# Reading a Nanobody Interface on Ribonuclease VapC, Swap by Swap

The target is ribonuclease VapC from a gammaproteobacterium; the sequence shown may be one domain of it. The binder is a nanobody, and residues are numbered sequentially along each chain, not by an antibody scheme.

Target sequence: MLVDTDVLIWSFRGRESARAAIDEASPVALSIITYMELVQGVHNKVELQRLRASIRTQDWQIAGLTEEVGARATTYVEAYALSDGLGLADALIAATATLRGDALLTGNTRHYRCIPGLVLVSYVPD

Starting binder sequence: QVQLVESGGGLVQAGGSLRLSCAASGRTDRAVSMGWFRQAPGKEREFVAVVNLLFGGTDYAHSVKGRFTISRDNAKNTVYLQMNSLKPEDTAVYYCAVRTLHSSSGVFDYWGQGTQVTVSS

Predicted starting complex, target first:
């Protein structure tokens, strides 16, 4: 299952329900876009190494950007940016999920509702 | 889309202590850092302290190191600033700020209204 950025942020902030949702999503993957967003959230190299160590210890896979992901994300942005406010990062994450045949675990299901064929698993913070 | 409410300001004698609180509400799902800034009359707003909400790392302005401590309670979406050994030069309006992943790199994008701290000699 592909795990969205917001669920990982809740988990790192210590929300046990987010950790449980991620554990149920095994095997876990995240988009390289999600990884880059998390990297923007660290202050220094020590925190970067802690982020990398967490991913390695949990055996989470990072799904890269392929030409196909870029092409599909472009199609989503053309179709839904004006009508639904679909953002660039969300389009790339959604394209990664649909090309892999993965469901997306997210707390922002509203962001992704416009994407045809994307299976969403909702996380609601308690 | 994030609201920040500071509390705990007031009047205190030099050498005294205060504890500021900042509660975050609204769209906090992408909040990654919270911090404190201050502005004295006629001066620019200056950095005081920051905590990373994900990893717990802290940083401080040199003028407050060893006297001030930032801490977090992620369950309450709250950060605290424990201010010890207060000096008259610490007199300022103290602002809470949050950085979200949707902001420009390194920029705090939501700010509280501020709370007055006055240190008398």
């Amino acid at each position: 299952m592909l795990v969205d950025t917001d669920v990982l942020i809740w988990s790192f902030r210590g929300r046990e329900s987010a950790r449980a949702a991620i554990d149920e999503a095994s095997p876990v993957a995240l988009s390289i876009i999600t990884y880059m967003e998390l990297v923007q959230g660290v202050h220094n190299k020590v925190e970067l190494q802690r982020l990398r160590a967490s991913i390695r210890t949990q055996d989470w896979q990072i799904a890269g950007l392929t030409e196909e992901v870029g092409a599909r994300a472009t199609t989503y942005v053309e179709a839904y940016a004006l009508s639904d406010g679909l953002g660039l990062a969300d389009a790339l994450i959604a394209a990664t999920a649909t090309l892999r045949g993965d469901a997306l675990l997210t707390g922002n299901t509203r962001h992704y509702r416009c994407i045809p064929g994307l299976v969403l698993v909702s996380y609601v913070p308690d | 889309q994030v609201q920040l409410v500071e509390s705990g300001g007031g009047l205190v004698q030099a050498g005294g202590s205060l504890r500021l609180s900042c509660a975050a509400s609204g769209r906090t799902d992408r909040a990654v850092s919270m911090g404190w800034f201050r502005q004295a009359p006629g001066k620019e707003r200056e950095f005081v302290a920051v905590v990373n909400l994900l990893f717990g790392g802290t940083d401080y302005a040199h003028s407050v190191k060893g006297r001030f401590t930032i801490s977090r309670d992620n369950a309450k979406n709250t950060v605290y600033l424990q201010m010890n050994s207060l000096k008259p030069e610490d007199t300022a309006v103290y602002y809470c700020a949050v950085r979200t992943l949707h902001s420009s790199s390194g920029v705090f994008d939501y700010w509280g209204q501020g709370t007055q701290v006055t240190v008398s000699s």

Every structure and every effect on binding described here was predicted by computation; nothing was measured.

## 1. Val32→Leu and Phe55→Ala

The starting design was the first current lead. Its Val32, in the first binding loop (CDR1), rested against the target's Gly41. Phe55, in the second loop (CDR2), lay against the target's Phe12, Val42, Glu47, Arg50 and Leu51, and its backbone hydrogen-bonded to Arg50. This step lengthened the first side chain by one carbon and cut the second back to a methyl group.

Predicted binding was strongly reduced, and the current lead stayed in place. The model could not place either new residue reliably, so there are no new contacts to read. A likely reason is the loss of the large aromatic ring at 55, which alanine cannot replace, though the swap at 32 may have contributed.

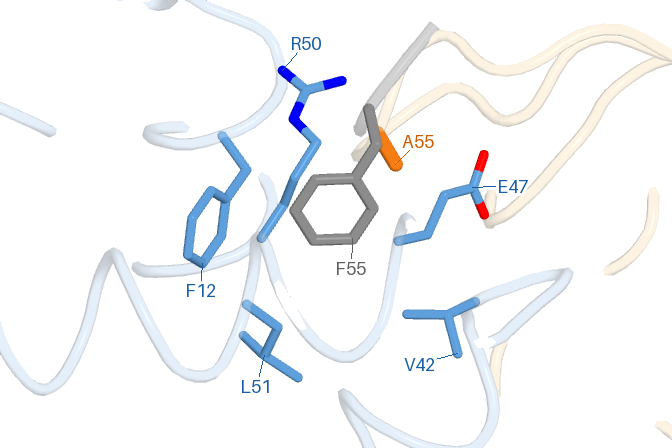
Phe55→Ala, with the variant laid onto the earlier design's pose: old side chain gray, new one orange, and the target's Phe12, Val42, Glu47, Arg50 and Leu51 blue. Each close-up shows one of several predicted models, with close polar atoms joined by dashes; the text goes by what most predictions agree on, which may be fewer bonds.

## 2. Asp29→Ser and Gly57→Ser

Asp29, in CDR1, touched the target's Trp10 but also sat close to Asp6, which carries the same negative charge. Gly57, in CDR2, had no side chain to offer and met the target only through a backbone hydrogen bond to Glu47. Both became serine, which is small, polar and uncharged.

This pair was computed to be favorable, and it became the current lead. Ser29 kept its contact with Trp10. Ser57 kept the backbone hydrogen bond and added side-chain hydrogen bonds to the target's His43 and Glu47. Elsewhere, the binder's Arg27 lost its hydrogen bond to Asn108. Relief of the charge repulsion at 29 and the new polar contacts at 57 both fit the gain, but the two were not separated.

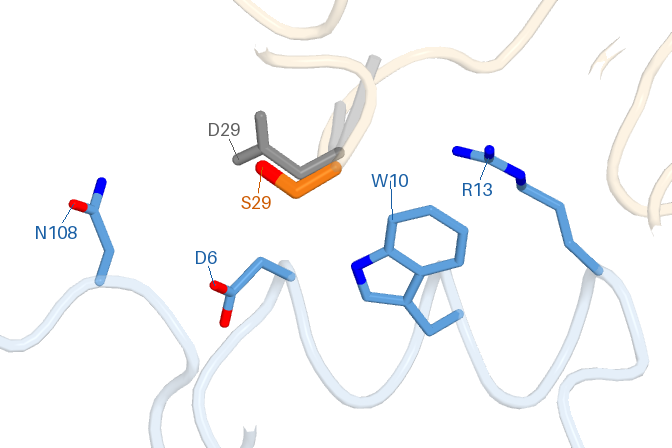
Asp29→Ser, with the target's Asp6, Trp10, Arg13 and Asn108.

## 3. Arg30→Tyr, Ala31→Leu and Leu54→Phe

Arg30 lay against the target's Ile9 and formed a salt bridge with Glu37. Its neighbor Ala31 used its backbone to hydrogen-bond to the target's Arg13. Leu54, in CDR2, touched Phe12 and Arg13. The step exchanged a charge for an aromatic ring at 30 and enlarged the other two side chains.

Predicted binding was essentially unchanged, so the current lead was kept. Tyr30 touched Asp6 and Ile9 and hydrogen-bonded to Asn108, while Leu31 preserved the backbone bond to Arg13. Phe54 reached Ile9, Phe12, Arg13, Leu38 and Gly41. Against this, the salt bridge was gone, Phe55 no longer touched Val42, and Leu101 no longer touched Gln40. Gains and losses may simply have offset each other.

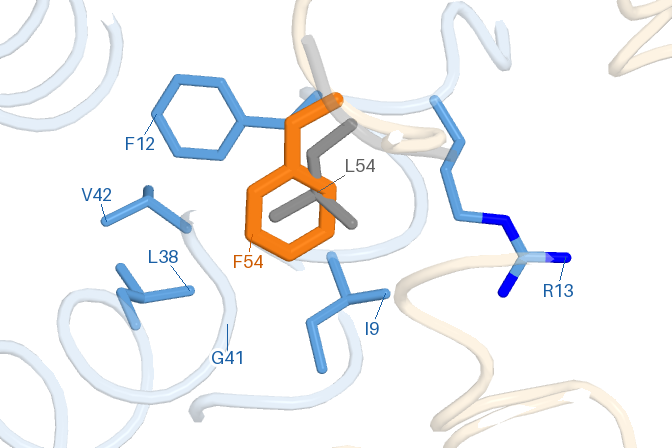
Leu54→Phe, with the target's Ile9, Phe12, Arg13, Leu38, Gly41 and Val42.

## 4. Arg30→Lys and Leu53→Ile

In the current lead, residue 30 was still the arginine that touched Ile9 and paired with Glu37. Leu53, in CDR2, lay against the target's Arg13. Here lysine kept the positive charge at 30, and isoleucine kept the hydrophobic character at 53 but changed its shape.

The predicted affinity was far lower, and the current lead did not change. Lys30 made only faint contact with Ile9, Arg13, Glu37 and Asn108, and Ile53 only grazed Arg13. Contacts made by Ser29, Leu54 and Asn77 also thinned out. Evidently a positive charge at 30 was not sufficient by itself, although the swap at 53 may share the blame.

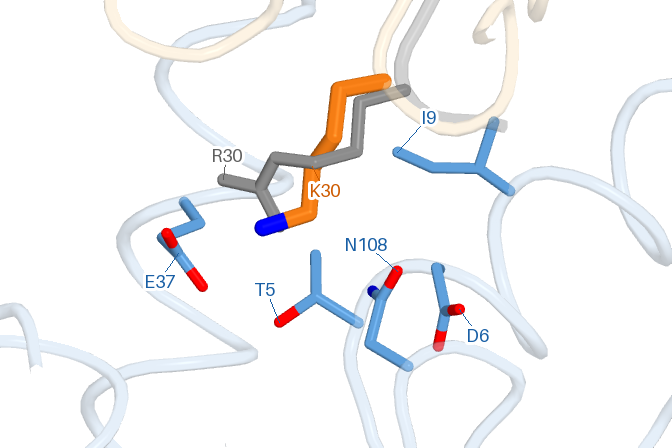
Arg30→Lys, with the target's Thr5, Asp6, Ile9, Glu37 and Asn108.

## 5. Leu101→Ser and Ser105→Gly

Leu101, in the third loop (CDR3), touched the target's Ile9, Glu37 and Gln40. Ser105, in the same loop, came only lightly near Gln40. The step put a small polar group in place of the leucine and removed the side chain at 105.

This combination was computed to be unfavorable, and the current lead carried on. Ser101 retained contact with Glu37 alone, and Gly105 had no lasting contact. The binder's Arg30 also shifted from Ile9 to Thr5. The loss of leucine's hydrophobic bulk probably mattered, since Ser105 had contributed little.

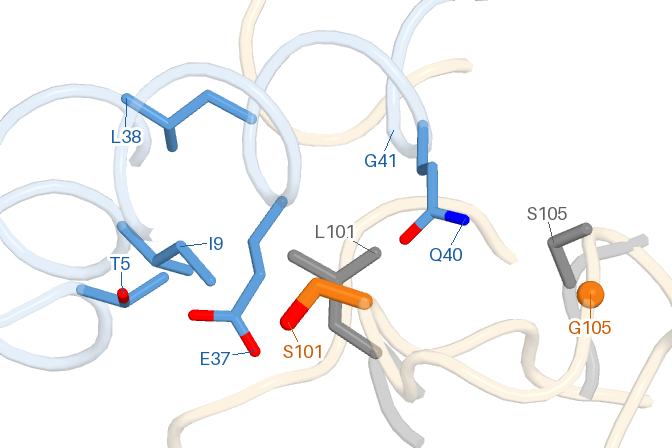
Leu101→Ser and Ser105→Gly, with the target's Thr5, Ile9, Glu37, Leu38, Gln40 and Gly41.

## 6. Ala31→Glu, Leu53→Gln and Phe55→Asp

Three contact positions changed together. Ala31 supplied the backbone hydrogen bond to Arg13, Leu53 lay against that same arginine, and Phe55 covered Phe12, Val42, Glu47, Arg50 and Leu51. The replacements were acidic at 31 and 55, and polar but neutral at 53.

Predicted binding fell sharply, leaving the current lead as it was. None of the three new residues could be positioned with confidence, so the contacts do not explain the result in detail. Aspartate is small and charged, a poor substitute for a phenylalanine ring among hydrophobic neighbors, but the other two swaps cannot be cleared.

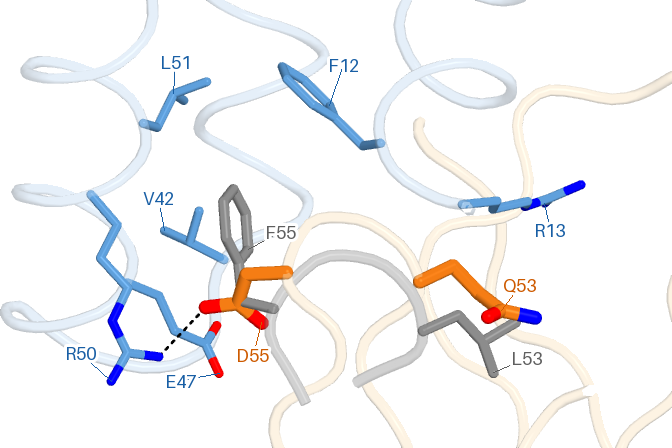
Phe55→Asp and Leu53→Gln, with the target's Phe12, Arg13, Val42, Glu47, Arg50 and Leu51.

## 7. Asn52→Gly and Leu54→Phe

Asn52, in CDR2, looked well occupied. Its side chain hydrogen-bonded to Glu47 and to the backbone of Gly41, and it also touched His43 and Glu47. Leu54 touched Phe12 and Arg13. This step stripped the side chain from 52 and placed an aromatic ring at 54.

Predicted binding was improved, and the pair entered the current lead. Gly52 made only slight contact with Glu47, and Ser33 lost its hydrogen bond to His43. Phe54, however, spread over Ile9, Phe12, Arg13, Leu38 and Gly41. That wider hydrophobic contact may have outweighed the lost hydrogen bonds. Still, the same phenylalanine contacts appeared in step 3 without a gain, so the credit belongs to the pair.

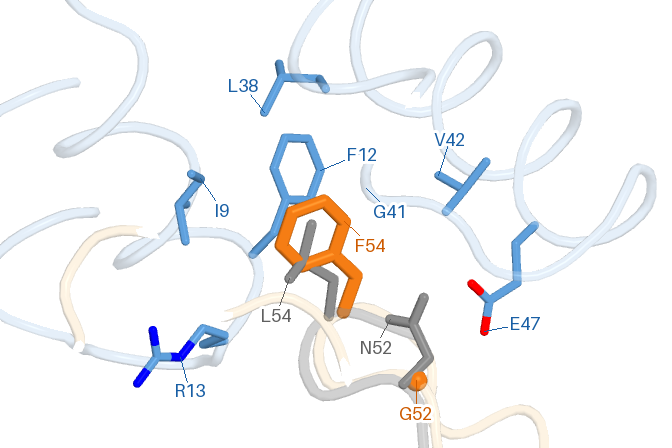
Leu54→Phe and Asn52→Gly, with the target's Ile9, Phe12, Arg13, Leu38, Gly41, Val42 and Glu47.

## 8. Ala31→Tyr and Leu101→His

Ala31 still held Arg13 through its backbone, and Leu101 still touched Ile9, Glu37 and Gln40. Tyrosine brought a large ring to 31, and histidine brought a more polar one to 101.

The pair was computed to be strongly unfavorable, and the current lead was retained. Tyr31 kept the backbone hydrogen bond, but His101 had little more than a light touch on Gln40. The binder's Arg30 lost both its contact with Ile9 and its salt bridge to Glu37. Loss of leucine's hydrophobic contact is a plausible cause, though the bulk at 31 could also have disturbed its neighbor.

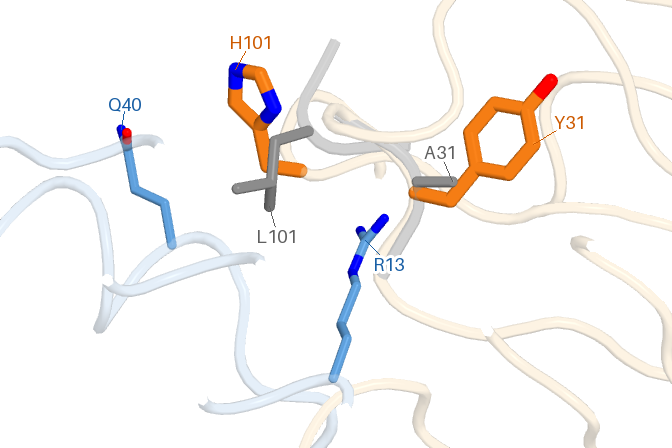
Leu101→His and Ala31→Tyr, with the old binder laid onto the new pose and the target's Arg13 and Gln40 shown.

## 9. Arg27→His, Arg30→Tyr and Ala31→Leu

Since step 2, Arg27 in CDR1 had been without its hydrogen bond to Asn108, and it sat close to the target's Arg110, which has the same positive charge. Arg30 had its contact with Ile9 and its salt bridge with Glu37, and Ala31 its backbone bond to Arg13. The swaps at 30 and 31 were those of step 3, now joined by histidine at 27.

The predicted affinity was higher, and all three swaps passed into the current lead. His27 made no stable contact. Tyr30 touched Asp6 and Ile9 and hydrogen-bonded to Asn108, Leu31 kept the backbone bond, and Ser29 gained a hydrogen bond to Trp10. Less repulsion near Arg110 may have helped, but this step does not isolate it.

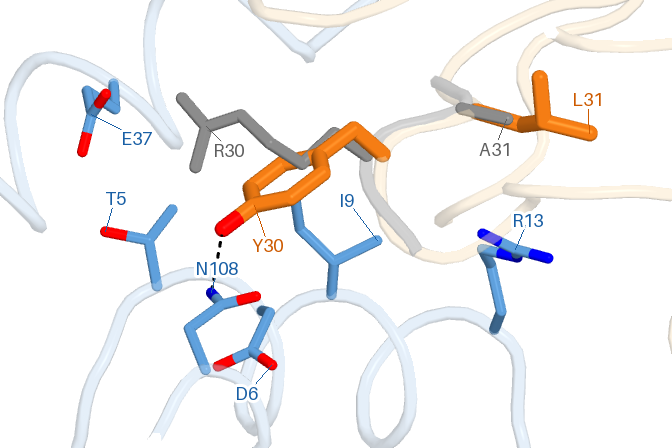
Arg30→Tyr and Ala31→Leu, with the target's Thr5, Asp6, Ile9, Arg13, Glu37 and Asn108.

## 10. Tyr30→Glu and Gly56→Ala

Tyr30 now touched Asp6 and Ile9 and hydrogen-bonded to Asn108. Gly56, in CDR2, was only marginally in contact with Glu47. Glutamate replaced the ring with a negative charge, while alanine added a single methyl group.

Predicted binding was reduced, and the current lead held. Glu30 had only weak contact with Ile9 and Arg13. Ser29 lost its hydrogen bond to Trp10, and Leu101 its contact with Gln40. A negative side chain is a doubtful fit near the target's Asp6 and Glu37, while Ala56 met the target much as Gly56 had.

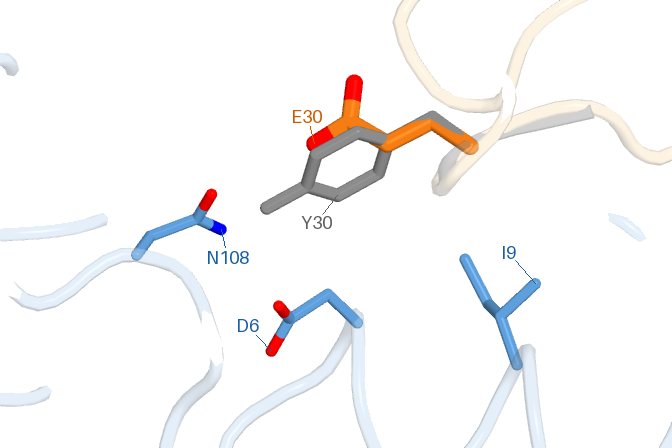
Tyr30→Glu, with the target's Asp6, Ile9 and Asn108.

## 11. Leu31→Thr and Leu101→Phe

Leu31 met Arg13 through its backbone. In the current lead, Leu101 touched Glu37 and Gln40. Threonine made position 31 smaller and more polar, and phenylalanine made 101 larger and aromatic.

Predicted binding was about the same, so the swaps were not carried forward. Thr31 kept the backbone hydrogen bond. Phe101 touched Thr5, Ile9 and Glu37, and its backbone hydrogen-bonded to Gln40, but Tyr30 lost its contact with Ile9. One aromatic ring may have taken over surface that the other had used.

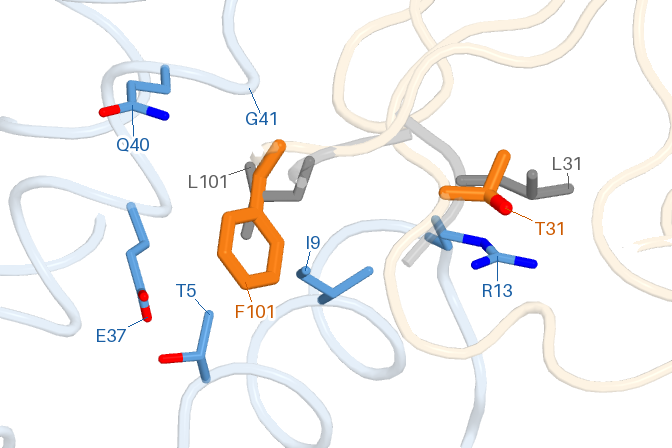
Leu101→Phe and Leu31→Thr, with the target's Thr5, Ile9, Arg13, Glu37, Gln40 and Gly41.

## 12. Gly52→His and Ser57→Lys

Gly52 lay lightly near His43 and Glu47. Ser57 was more deeply engaged: it touched both residues and hydrogen-bonded to Glu47 through side chain and backbone. Histidine restored a side chain at 52, and lysine offered a positive charge close to the acidic Glu47.

The double swap was computed to be unfavorable, and the current lead remained. His52 did touch and hydrogen-bond to His43, and new hydrogen bonds formed from Arg99 and His102. But Lys57 had only weak contact with His43, Asn44 and Glu47, and contacts of Val50, Phe55 and Asn74 were lost. The longer side chain at 57 probably gave up more than its charge returned.

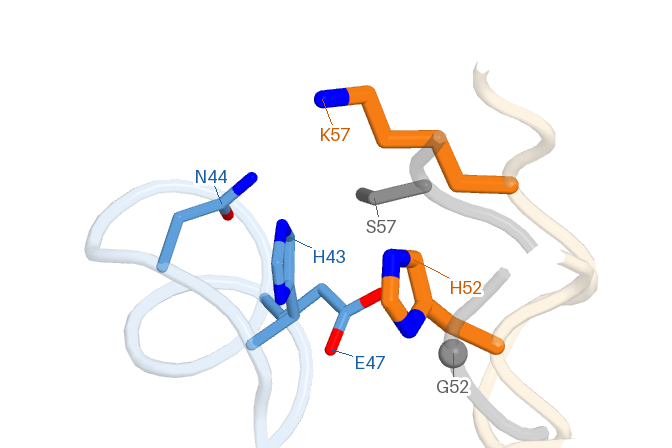
Ser57→Lys and Gly52→His, with the target's His43, Asn44 and Glu47.

## 13. Tyr30→Met and Val32→Ala

Tyr30 had its contacts with Asp6 and Ile9 and its hydrogen bond to Asn108, and Val32 touched Gly41. Methionine is hydrophobic and flexible but has no hydroxyl group; alanine is a trimmed valine.

Predicted affinity was lower, and the current lead stood. Met30 touched Thr5 and Asp6 but lost Ile9 and Asn108, and Ser29 lost its hydrogen bond to Trp10. Ala32 still met Gly41. The missing polar contact at 30 is the likelier cause, without being proven.

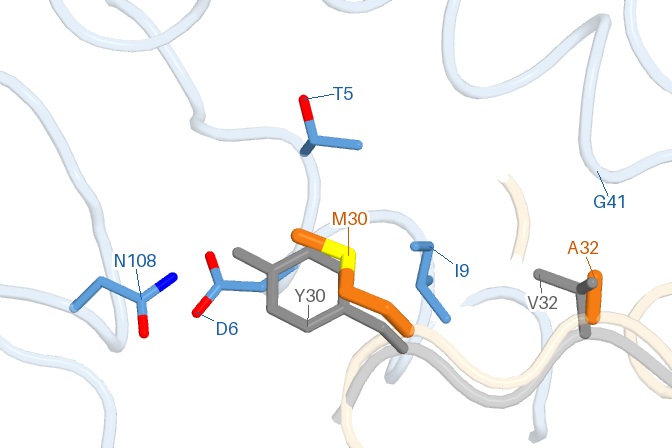
Tyr30→Met and Val32→Ala, with the target's Thr5, Asp6, Ile9, Gly41 and Asn108.

## 14. Leu53→Met, Phe54→Ile and Phe55→Val

This step altered three adjacent CDR2 residues. Leu53 lay against Arg13; Phe54 covered Ile9, Phe12, Arg13, Leu38 and Gly41; Phe55 covered Phe12, Glu47, Arg50 and Leu51, with a backbone hydrogen bond to Arg50. All three replacements were hydrophobic, but both aromatic rings disappeared.

Predicted binding was greatly reduced, and the current lead was not replaced. Met53 still touched Arg13. Ile54 touched Phe12, Leu38, Gly41 and Val42, while Val55 reached only Glu47 and Arg50. Hydrophobic character alone seems not to have made up for the size of the two rings.

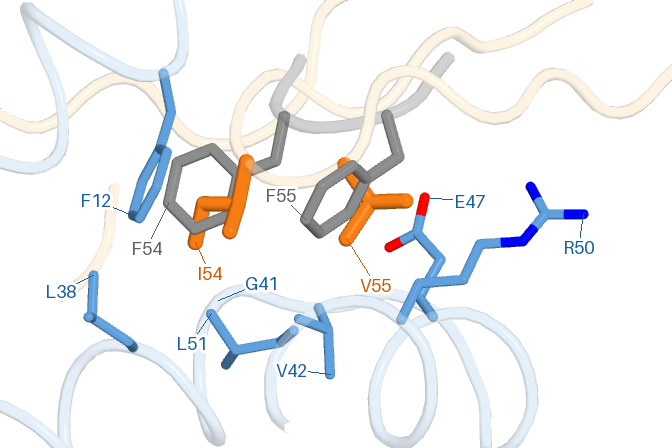
Phe54→Ile and Phe55→Val, with the target's Phe12, Leu38, Gly41, Val42, Glu47, Arg50 and Leu51.

## 15. Val50→Ser and Phe55→Arg

Val50, in CDR2, rested against the target's His43, and Phe55 kept the contacts described in step 14. Serine made 50 polar, and arginine gave 55 a long, positively charged side chain.

The predicted affinity dropped by a wide margin, and the current lead was unaffected. Neither new residue had a dependable position in the model. Arginine lacks the phenylalanine ring and would bring a positive charge toward the target's Arg50, a reasonable but unconfirmed explanation.

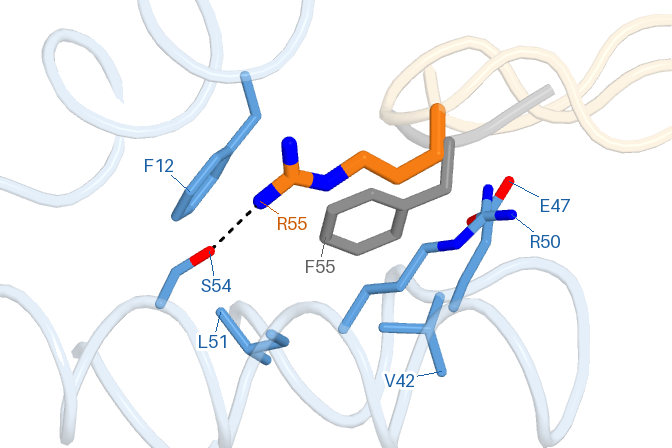
Phe55→Arg, with the target's Phe12, Val42, Glu47, Arg50, Leu51 and Ser54.

## 16. Tyr30→Ile, Ser57→Gly and Leu101→Ile

Three contacts were tested at once: Tyr30 with Asp6, Ile9 and Asn108; Ser57 with His43 and Glu47; and Leu101 with Glu37 and Gln40. Isoleucine offered branched hydrophobic bulk at 30 and 101, and glycine returned 57 to its starting state.

The trio was computed to be strongly unfavorable, so the current lead persisted. Ile30 made only passing contact with Ile9 and Arg13. Gly57 kept just its backbone hydrogen bond to Glu47, and Ile101 exchanged Gln40 for Ile9. Polar contacts vanished at both 30 and 57, which may account for much of the loss.

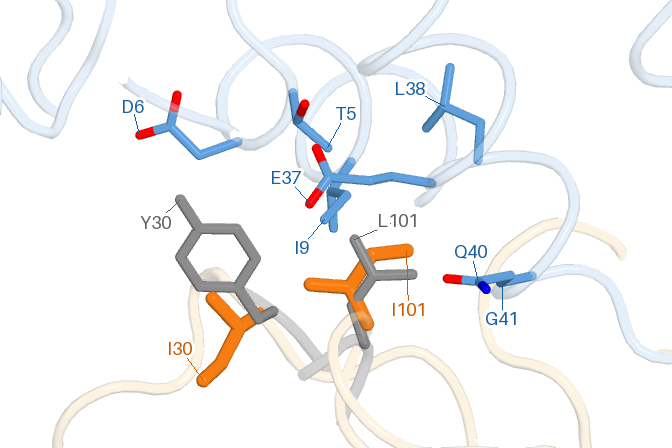
Leu101→Ile and Tyr30→Ile, with the target's Thr5, Asp6, Ile9, Glu37, Leu38, Gln40 and Gly41.

## 17. Ser29→Asp and Tyr30→Gly

Ser29 touched Trp10 and hydrogen-bonded to it, beside Tyr30 with its contacts to Asp6, Ile9 and Asn108. Aspartate restored the starting residue at 29, and glycine removed the side chain at 30.

Predicted binding was reduced, and the current lead was kept. Asp29 still touched Trp10 but again sat near the like-charged Asp6, and Gly30 only skimmed Arg13. Renewed repulsion and the missing ring both fit the result.

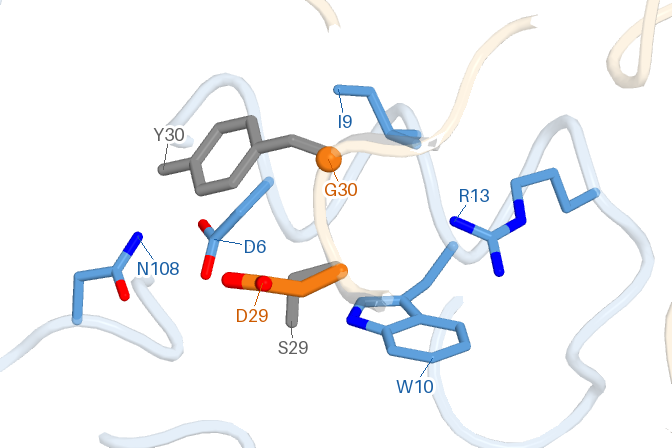
Ser29→Asp and Tyr30→Gly, with the target's Asp6, Ile9, Trp10, Arg13 and Asn108.

## The best design

The best design overall was the lead set in step 9. It differs from the start by Arg27→His, Asp29→Ser, Arg30→Tyr, Ala31→Leu, Asn52→Gly, Leu54→Phe and Gly57→Ser. Its predicted affinity is far higher than that of the starting design, and its interface was modelled with confidence.

Best binder sequence: QVQLVESGGGLVQAGGSLRLSCAASGHTSYLVSMGWFRQAPGKEREFVAVVGLFFGSTDYAHSVKGRFTISRDNAKNTVYLQMNSLKPEDTAVYYCAVRTLHSSSGVFDYWGQGTQVTVSS

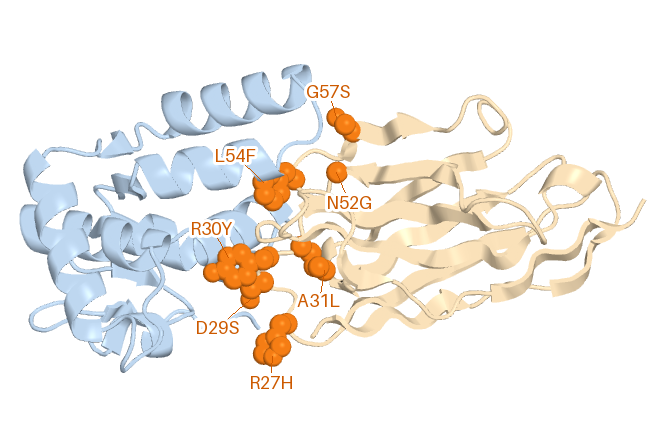
The whole final complex, with the target pale blue, the binder pale orange, and the side chains that differ from the start as orange spheres.

## What this target wants from a binder

The predictions favor a CDR2 loop that sets large aromatic side chains against the target's hydrophobic patch. Phe55 is the most consistent case: alanine, aspartate, valine and arginine each appeared in a strongly unfavorable combination, though never alone. Phe54 suits the surface around Ile9, Phe12 and Leu38, and isoleucine there was part of a large loss. Leu53 is best left as leucine, since every set that changed it fared far worse.

In CDR1, position 30 favors tyrosine, which combines a ring with a hydrogen bond to Asn108. Lysine, glutamate, methionine, isoleucine and glycine all came in losing sets, while the original arginine was workable. Position 29 favors a small neutral residue such as serine, because an acid there faces Asp6. Position 31 acts through its backbone: leucine and threonine were tolerated, while tyrosine and glutamate appeared in poor combinations.

Serine at 57 suits His43 and Glu47 better than glycine or lysine appeared to. Position 101 wants hydrophobic bulk, with leucine or phenylalanine about equal, whereas serine, histidine and isoleucine came in losing sets. Glycine at 52 was accepted despite its lost hydrogen bonds, a reminder that counting contacts does not settle an outcome.

What to avoid, then, is shrinking or charging position 55, placing acids near Asp6, and trading the aromatic rings for smaller hydrophobic groups. Most swaps were tested together, so these remain predicted preferences, and single swaps would be needed to separate them.